Fitting an antibody to a Magnetospirillum lipoprotein

An arginine flanked by glycines stands out in a loop of our target, a putative lipoprotein from Magnetospirillum. The binder is an antibody Fv with a heavy and a light chain. All structures and binding outcomes here are computed, not measured.

Target sequence: MTRIASVVLFAILAACAPRPEAEPVVVELVFGLSTGRGGDVAAGNWESFLNDVLVRKSPGFTVMDCQGGWMSDGAVVRERCKYVIVMTDRAGLPALAEAVNAYRRRFDQDSVLWMERPCPPDQCRFETGPVLP

Starting design: VH: DVQLQESGPSLVKPSQTLSLTCSVTGDSVTSNGWSWIRKFPGNRLEYMGYVSRDGFTFYNPSLKSRISITRDTSKNQYYLDLNSVTTEDTATYYCANGKLVYWGQGTLVTVSA VL: DIVLTQSPATLSVTPGNSVSLSCRASQSVDKRLHWYQQKSHESPRLLIKFASTRLSGIPSRFSGSGSGTDFTLSINSVETEDFGMYFCQQTGGSLLTFGGGTKLEIK

This is the structural model for those sequences.
Amino acid sequence: MTRIASVVLFAILAACAPRPEAEPVVVELVFGLSTGRGGDVAAGNWESFLNDVLVRKSPGFTVMDCQGGWMSDGAVVRERCKYVIVMTDRAGLPALAEAVNAYRRRFDQDSVLWMERPCPPDQCRFETGPVLP
Amino acid sequence: DVQLQESGPSLVKPSQTLSLTCSVTGDSVTSNGWSWIRKFPGNRLEYMGYVSRDGFTFYNPSLKSRISITRDTSKNQYYLDLNSVTTEDTATYYCANGKLVYWGQGTLVTVSA
Amino acid sequence: DIVLTQSPATLSVTPGNSVSLSCRASQSVDKRLHWYQQKSHESPRLLIKFASTRLSGIPSRFSGSGSGTDFTLSINSVETEDFGMYFCQQTGGSLLTFGGGTKLEIK
């Protein structure tokens, strides 16, 4: 599904009947890079997940490197992670959840941090046009 | 608790395939990830590979052209195949869970003409 | 690959004395370093996870310390059942690796 095709269809539908615009939802995901066996997810396996799964289950995303920590029986354990931001809508959430579940099964993860922030359409958008001083 | 038992031949000829079975009791083979590890004469341990809950495999790069780890969910077993063995593959082979907490008893496999 | 170098290769001790075993990583593994014991004719047994966390059922005379590249397993007042091989193992990289081991033997 392309945004160009959706924009053209939306304009045609608005001319015939009102069509409510989907409210943006920003989802922030933290993917731990330790496998169920405790070793790291190799860079090639992360890239394969991105290209085979996440690209197909989201309208787009931004990925940043991160480091997390948790307590394990009184010791702090650190883990490398990937911080992923997705701007989508309510209809897109099930596909994104499927991507998260695929990650958890492929790398034997107990959990992936999922944070949702509903955002009014006038406050969550891609800014376009000329950059002015 | 989880119990693991290796089985297979104790002697394999060079150039053949070494095939081992790990029988899992106390857990389903699809509920966990599972590993193969070997210990060479002289007490050197080598991690060989892993199969995840969803059946994806991760192999030691030094073995990746020769190793295969598979599962049979109906028998609750997982397997090691190591192709084109040489005398340098003589070792004690262990199956273990993904976190390496539960280990099998180990089985010595000798590769000899 | 992350290389783990254990020293000494062999450690002779009289029961009742205390010992320390060293493991050095070729690059930082943070706290992702684990210790195993293997007695003759037995499978490896996990003693310490994440450098310092003792597993349930492991005697309190075993303790671990360190972070990054330098790690120590300490055994206070060694008992006769403690003799055997000790291995460190890391989960800081994508490939799990083991140290070469330290043999703890009676003096």

Numbering runs sequentially along each chain, not by an antibody scheme. Binder residues are marked heavy or light, and the rest, like that arginine, Arg37, are the target's. Each step modifies the incumbent, the best design so far.

At the start, heavy Tyr50 rests on Arg37 and hydrogen-bonds to Asp108, light Thr53 touches Asp73, and light Gly93 pairs backbones with Asp40. So if I introduce heavy Y50Q + light T53W + light G93D, does predicted binding go down?

Result: Yes, it drops sharply, and no reliable structure emerges. Losing the tyrosine ring or placing an acid near Asp40 could be responsible.

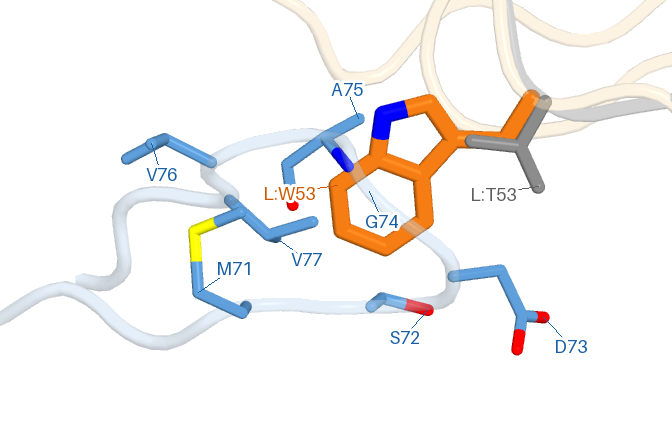
Light T53W overlaid on the earlier pose near Ser72, Asp73 and Ala75, with the old side chain gray, the new orange and target residues blue. In every panel, a dashed line is a polar contact in that particular model; a bond that most other predictions lack is treated as absent in the text.

Heavy Arg53 forms a salt bridge with Asp108 and hydrogen-bonds to the Arg104 and Gln109 backbones, while light Thr91 lies against Gly38. Is the heavy R53Q + light T91I variant predicted to be a stronger binder?

Result: No, it's predicted to be weaker. Its placement is uncertain, but neutral glutamine cannot keep the salt bridge, a plausible cost.

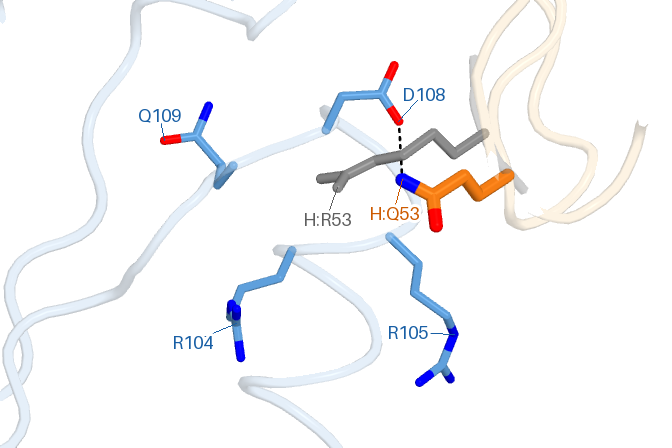
Heavy R53Q beside Arg104, Arg105, Asp108 and Gln109.

In the third light-chain loop, light Gly93 bonds to Asp40, and light Ser94 touches Ala42 and bonds through its backbone to Arg37. What does light G93R + S94E do to the interaction?

Result: It tightens the modelled interaction, and this variant becomes the incumbent. The old contacts persist, and the longer light Glu94 reaches Asn45 with a hydrogen bond. Heavy Ser52 and heavy Asp54 also gain bonds to the Arg105 backbone. These additions probably help, though neither substitution is tested alone.

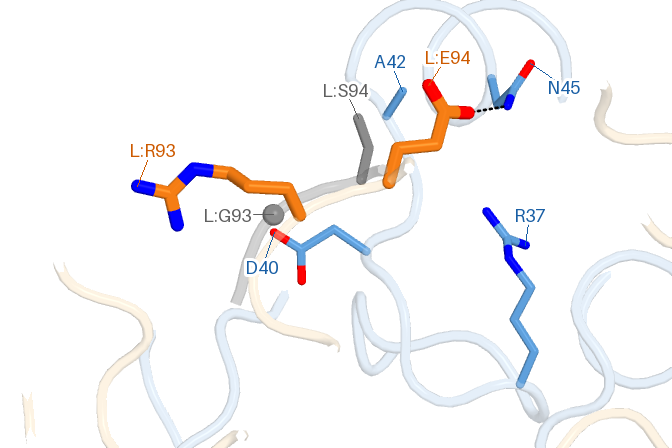
Light G93R + S94E with Arg37, Asp40, Ala42 and Asn45.

Heavy Ser52 now bonds to the target helix backbone at Arg105 and Arg106, and light Arg93 pairs backbones with Asp40. If I introduce heavy S52Q + light R93H, does predicted binding go down?

Result: Yes, it drops steeply. With no dependable pose, we can only suspect that glutamine is too long for serine's place against the helix.

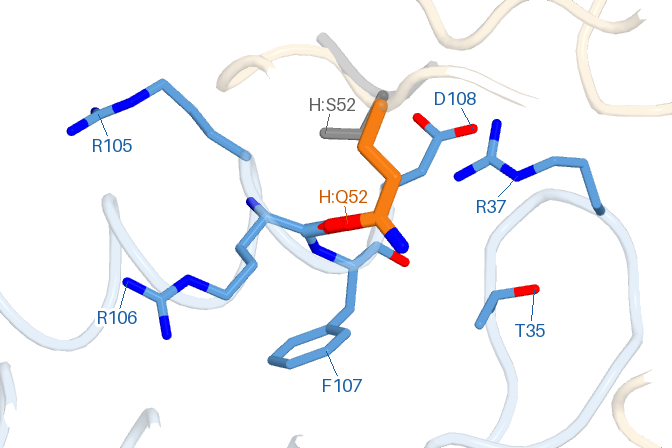
Heavy S52Q near Arg105, Arg106 and Phe107.

Heavy Arg53 still holds Asp108, while light Glu94 contacts Arg37, Ala42 and Asn45. Is heavy R53L + light E94Y expected to bind more strongly?

Result: No, it's a far weaker binder in the prediction, with no settled position. Removing both charged side chains likely sacrifices their polar contacts.

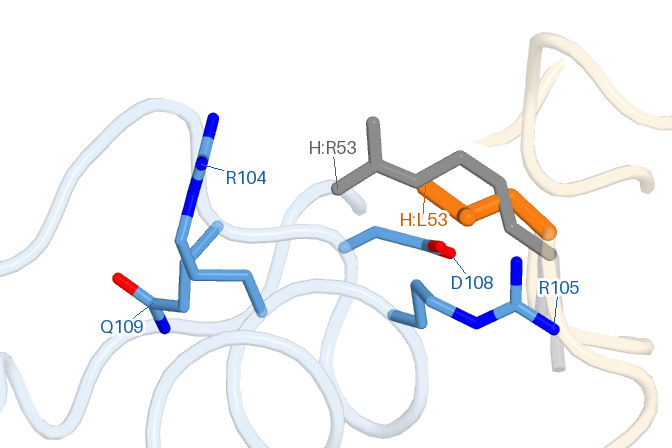
Heavy R53L overlaid on the earlier pose near Arg104, Asp108 and Gln109.

Heavy Gly33, in the first heavy-chain loop, grazes Asp108, the partner of heavy Arg53, and light Glu94 bonds to Asn45. What does heavy G33A + heavy R53Y + light E94Y do to the interaction?

Result: It greatly loosens the predicted interaction. The new contacts are uncertain, but tyrosine, like glutamine and leucine, offers Asp108 no positive charge.

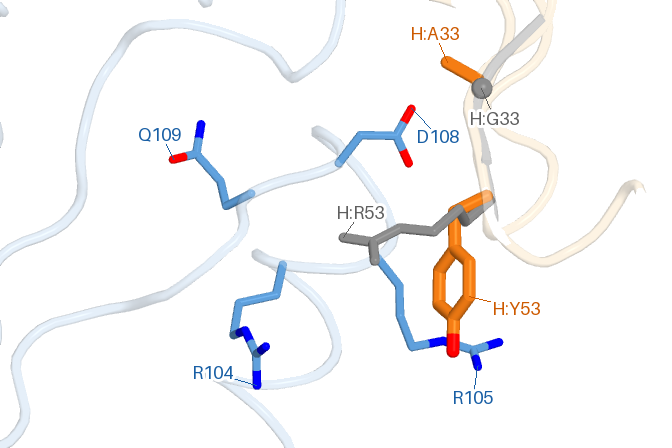
Heavy G33A + R53Y overlaid on the earlier pose near Arg105 and Asp108.

Light Lys49, in the framework, brushes Ser72, and light Glu94 sits against Ala42 and Asn45. If I introduce light K49V + E94I, does computed binding fall?

Result: Yes, it falls a long way, leaving no trustworthy pose. Isoleucine's side chain cannot hydrogen-bond, which may matter, as may losing the lysine.

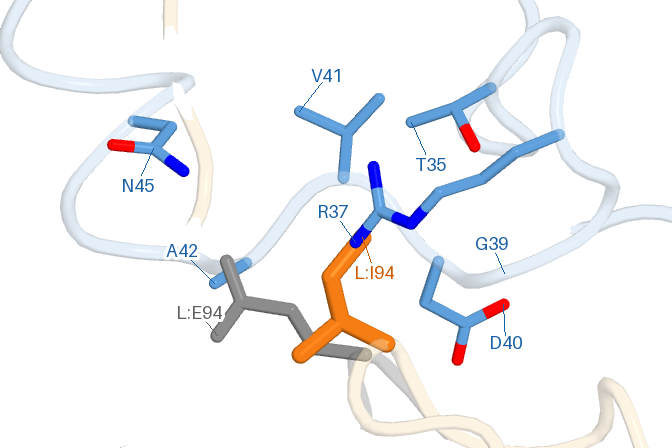
Light E94I overlaid on the earlier pose near Arg37, Ala42 and Asn45.

Light Thr53 touches Asp73 and bonds to the Ser72 backbone, light Arg93 pairs with Asp40, and light Leu96 skims Arg37 and Gly39. Is light T53V + R93G + L96V a stronger binder in the model?

Result: No, it's predicted to bind about as well, so the incumbent stays. Light Val53 meets Asp73 and Ala75, light Val96 skims Gly39, and light Gly93 keeps the Asp40 backbone bond, which needs no side chain. Light Lys49 gains a salt bridge to Asp73, light Glu94 trades Asn45 for the Ala43 backbone, and heavy Asp54 loses its backbone bond to Arg105. Gains and losses seem to cancel.

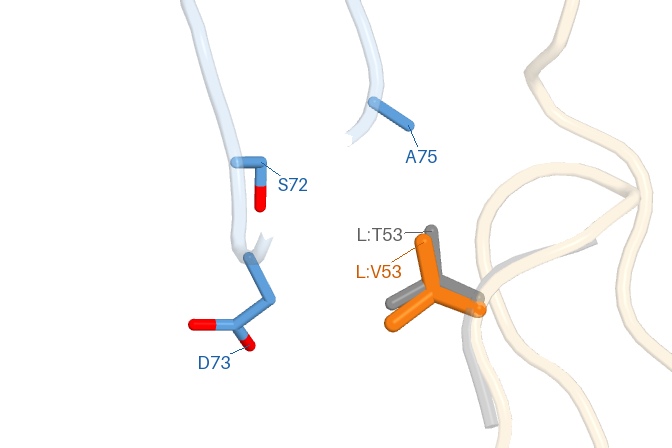
Light T53V with Ser72, Asp73 and Ala75.

Heavy Ser31 has no lasting target contact, heavy Phe56 lies against Asn45, Arg106 and Phe107, and light Thr53 meets Ser72 and Asp73. What does heavy S31R + heavy F56Y + light T53I do to the interaction?

Result: It loosens the computed interaction. Heavy Arg31 finds no partner, heavy Tyr56 bonds to Asn45 but leaves Phe107, and light Ile53 shifts to Ala75. Those departures may outweigh new salt bridges from light Arg32 to Asp40 and light Lys49 to Asp73, but the contacts give no clear explanation.

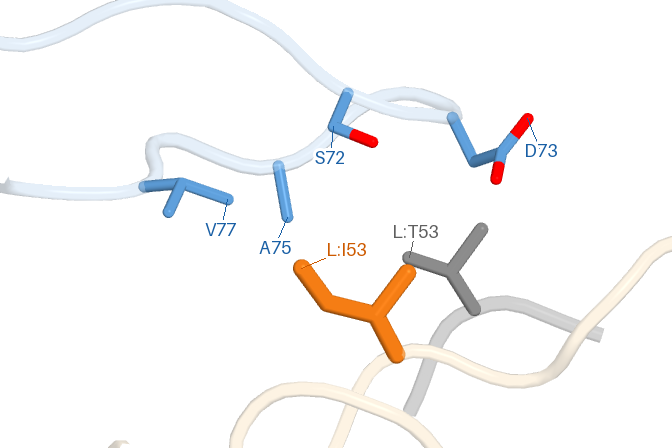
Light T53I among Ser72, Asp73, Ala75 and Val77.

Heavy Ser52 bonds to the backbone of Arg105 and Arg106, and light Thr91 rests on Gly38. If I introduce heavy S52Y + light T91Y, does predicted binding go down?

Result: Yes, it drops severely, and the complex cannot be placed with confidence. Both small residues sit close to target backbone, where rings probably lack room.

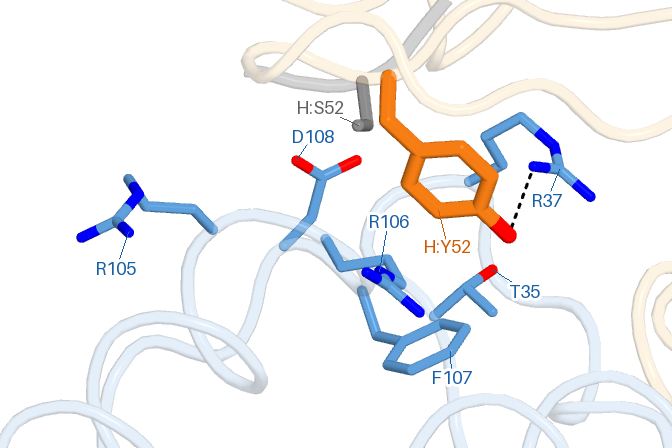
Heavy S52Y near Arg37, Arg105, Arg106 and Phe107.

Light Arg32 hydrogen-bonds to Ser34 and the Arg78 backbone, and light Gly92 just reaches Asp40. Is light R32D + G92E predicted to bind more strongly?

Result: No, it's predicted to be much weaker, with no clear docking. The arginine's bonds are presumably lost, and the new acids may repel Asp40 and Glu79.

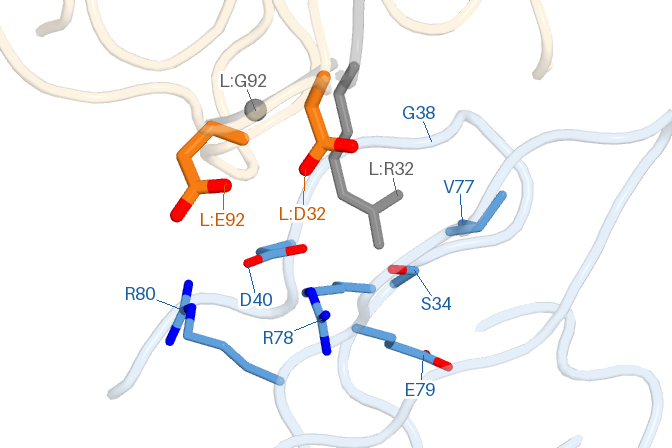
Light R32D + G92E with Ser34, Asp40, Arg78 and Glu79.

Light Gly92 and light Arg93 both adjoin Asp40, while light Leu96 grazes Arg37 and Gly39. What does light G92W + R93G + L96T do to the interaction?

Result: It tightens the predicted interaction, giving a new incumbent. Light Trp92 lies against Arg78 and Arg80 and bonds to Arg80 through its backbone. Light Gly93 keeps Asp40, and light Thr96 has no steady partner. Heavy Gly98 gains a backbone bond to Arg37 and light Asp30 engages Arg78, although some bonds lapse, including that of light Glu94 to Asn45. Tryptophan's broad, electron-rich ring suits arginines, making it a likely but unproven contributor.

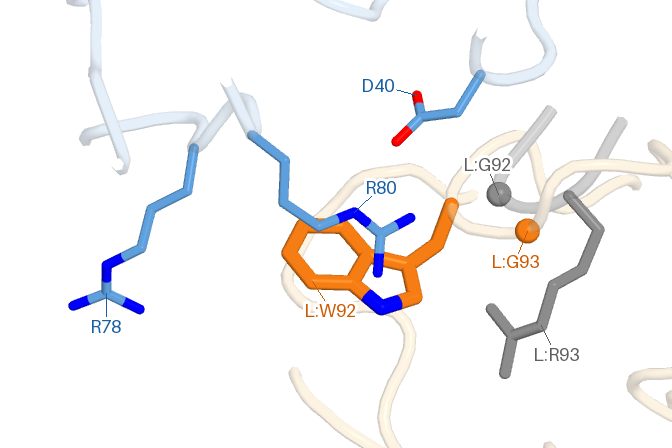
Light G92W + R93G with Asp40, Arg78 and Arg80.

Heavy Phe58 now brushes Ala42 and Asn45, light Thr91 skims Gly39 and Asp40, and light Gly93 bonds to Asp40. If I introduce heavy F58W + light T91S + light G93R, does modelled binding go down?

Result: Yes, it plunges, and no credible pose shows why. Light Arg93 belonged to an earlier incumbent, so the trouble may be its new tryptophan neighbour or the other substitutions.

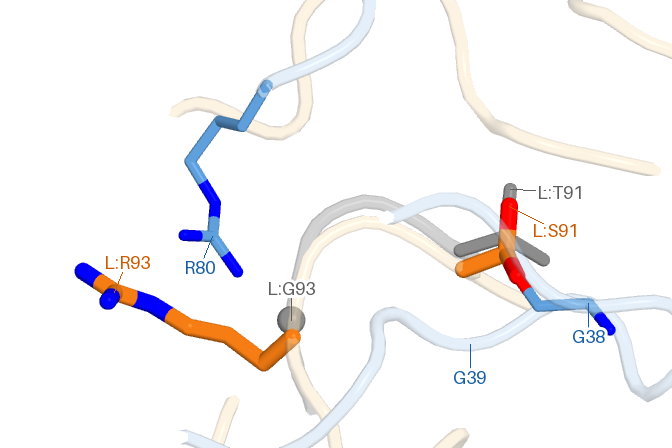
Light T91S + G93R near Gly38, Gly39 and Arg80.

Light Arg32 holds Ser34 and Asp40, light Thr53 meets Ser72 and Asp73, and light Trp92 covers Arg78 and Arg80. Is light R32K + T53I + W92K expected to be a stronger binder?

Result: No, it's computed to be far weaker, and the pose shifts. Both lysines form salt bridges with Asp40, but light Lys92 sits near the positive Arg80. Light Ile53 moves to Ala75, and heavy Gly98 loses its bond to Arg37. The added salt bridge apparently cannot offset repulsion and lost packing.

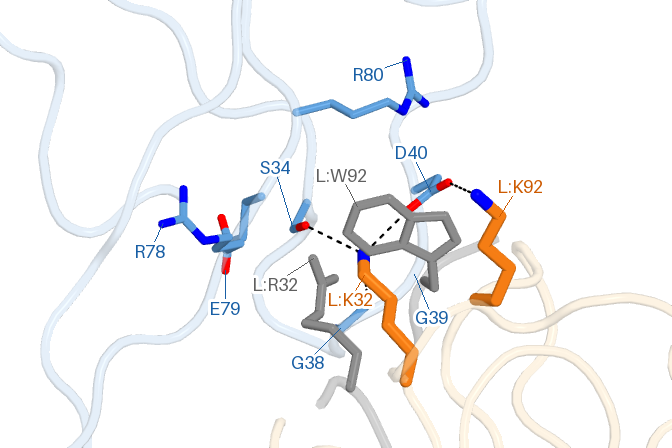
Light R32K + W92K with Ser34, Asp40, Arg78 and Arg80.

Light Thr91 grazes Gly39 and Asp40, light Trp92 rests on Arg78 and Arg80, and light Glu94 touches Ala42 and bonds to the Ala43 backbone. What does light T91I + W92G + E94S do to the interaction?

Result: It loosens the predicted interaction drastically, leaving the arrangement unresolved. Removing the ring and shortening the glutamate probably strips away much of this loop's grip.

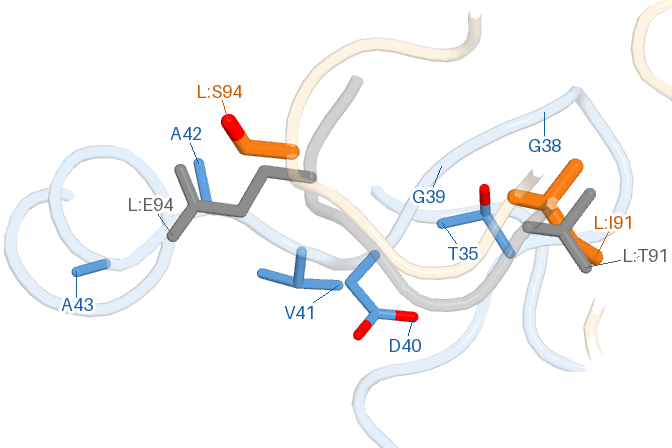
Light T91I + E94S near Gly39, Asp40, Ala42 and Ala43.

Heavy Tyr50 now only brushes Arg106, Phe107 and Asp108, and heavy Gly98, in the third heavy-chain loop, pairs backbones with Arg37. If I introduce heavy Y50W + G98Q, does predicted binding go down?

Result: No, it goes up, and the variant becomes the incumbent. Heavy Trp50 settles against Phe107, and heavy Gln98 keeps the Arg37 bond. The backbones of heavy Lys99 and heavy Thr57 gain bonds to Arg37 and Asn45 respectively, while heavy Ser52 and heavy Arg53 give up hydrogen bonds to the helix. Better aromatic packing and a closer hold on Arg37 may explain the pair's gain.

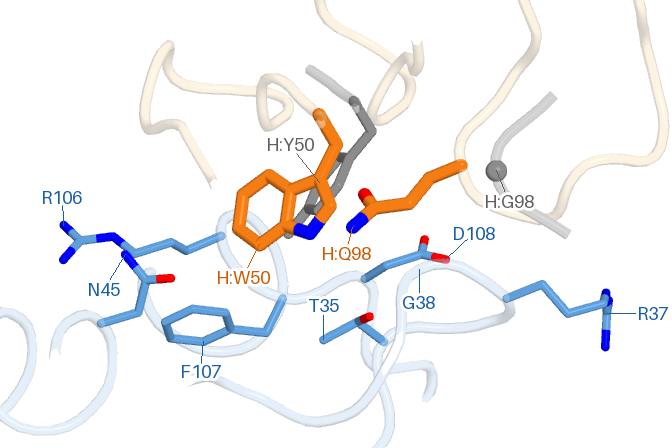
Heavy Y50W + G98Q with Arg37, Asn45 and Phe107.

This design is the overall best, with a confidently modelled interface and far better predicted binding than the start. It carries heavy Y50W + G98Q and light G92W + S94E + L96T.

Final design: VH: DVQLQESGPSLVKPSQTLSLTCSVTGDSVTSNGWSWIRKFPGNRLEYMGWVSRDGFTFYNPSLKSRISITRDTSKNQYYLDLNSVTTEDTATYYCANQKLVYWGQGTLVTVSA VL: DIVLTQSPATLSVTPGNSVSLSCRASQSVDKRLHWYQQKSHESPRLLIKFASTRLSGIPSRFSGSGSGTDFTLSINSVETEDFGMYFCQQTWGELTTFGGGTKLEIK

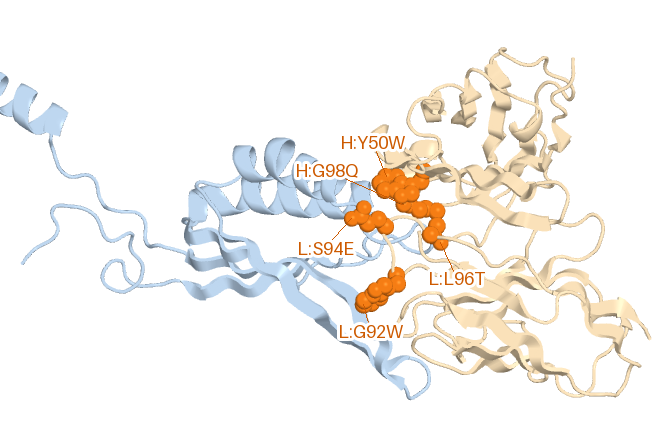
The final complex, with the target pale blue, the binder pale orange and side chains that differ from the start as orange spheres.

The predictions favor surrounding Arg37, with backbone bonds from heavy Gln98 and heavy Lys99 and packing from heavy Leu100 and light His34, Leu46, Gln89 and Thr91. They also favor large aromatics, light Trp92 on Arg80 and heavy Trp50 on Phe107, though each arrives alongside other substitutions. Polar side chains complete the interface: light Arg32 for Ser34 and Asp40, light Glu94 for the Ala43 backbone, and heavy Lys99 for Asp108. At light position 93 the backbone makes the contact, and glycine suffices.

The predictions disfavor variants that enlarge heavy Ser52, replace heavy Arg53, light Thr91 or light Glu94, or put either charge at light position 92. Since these substitutions are tested only in combinations, treat each as a caution.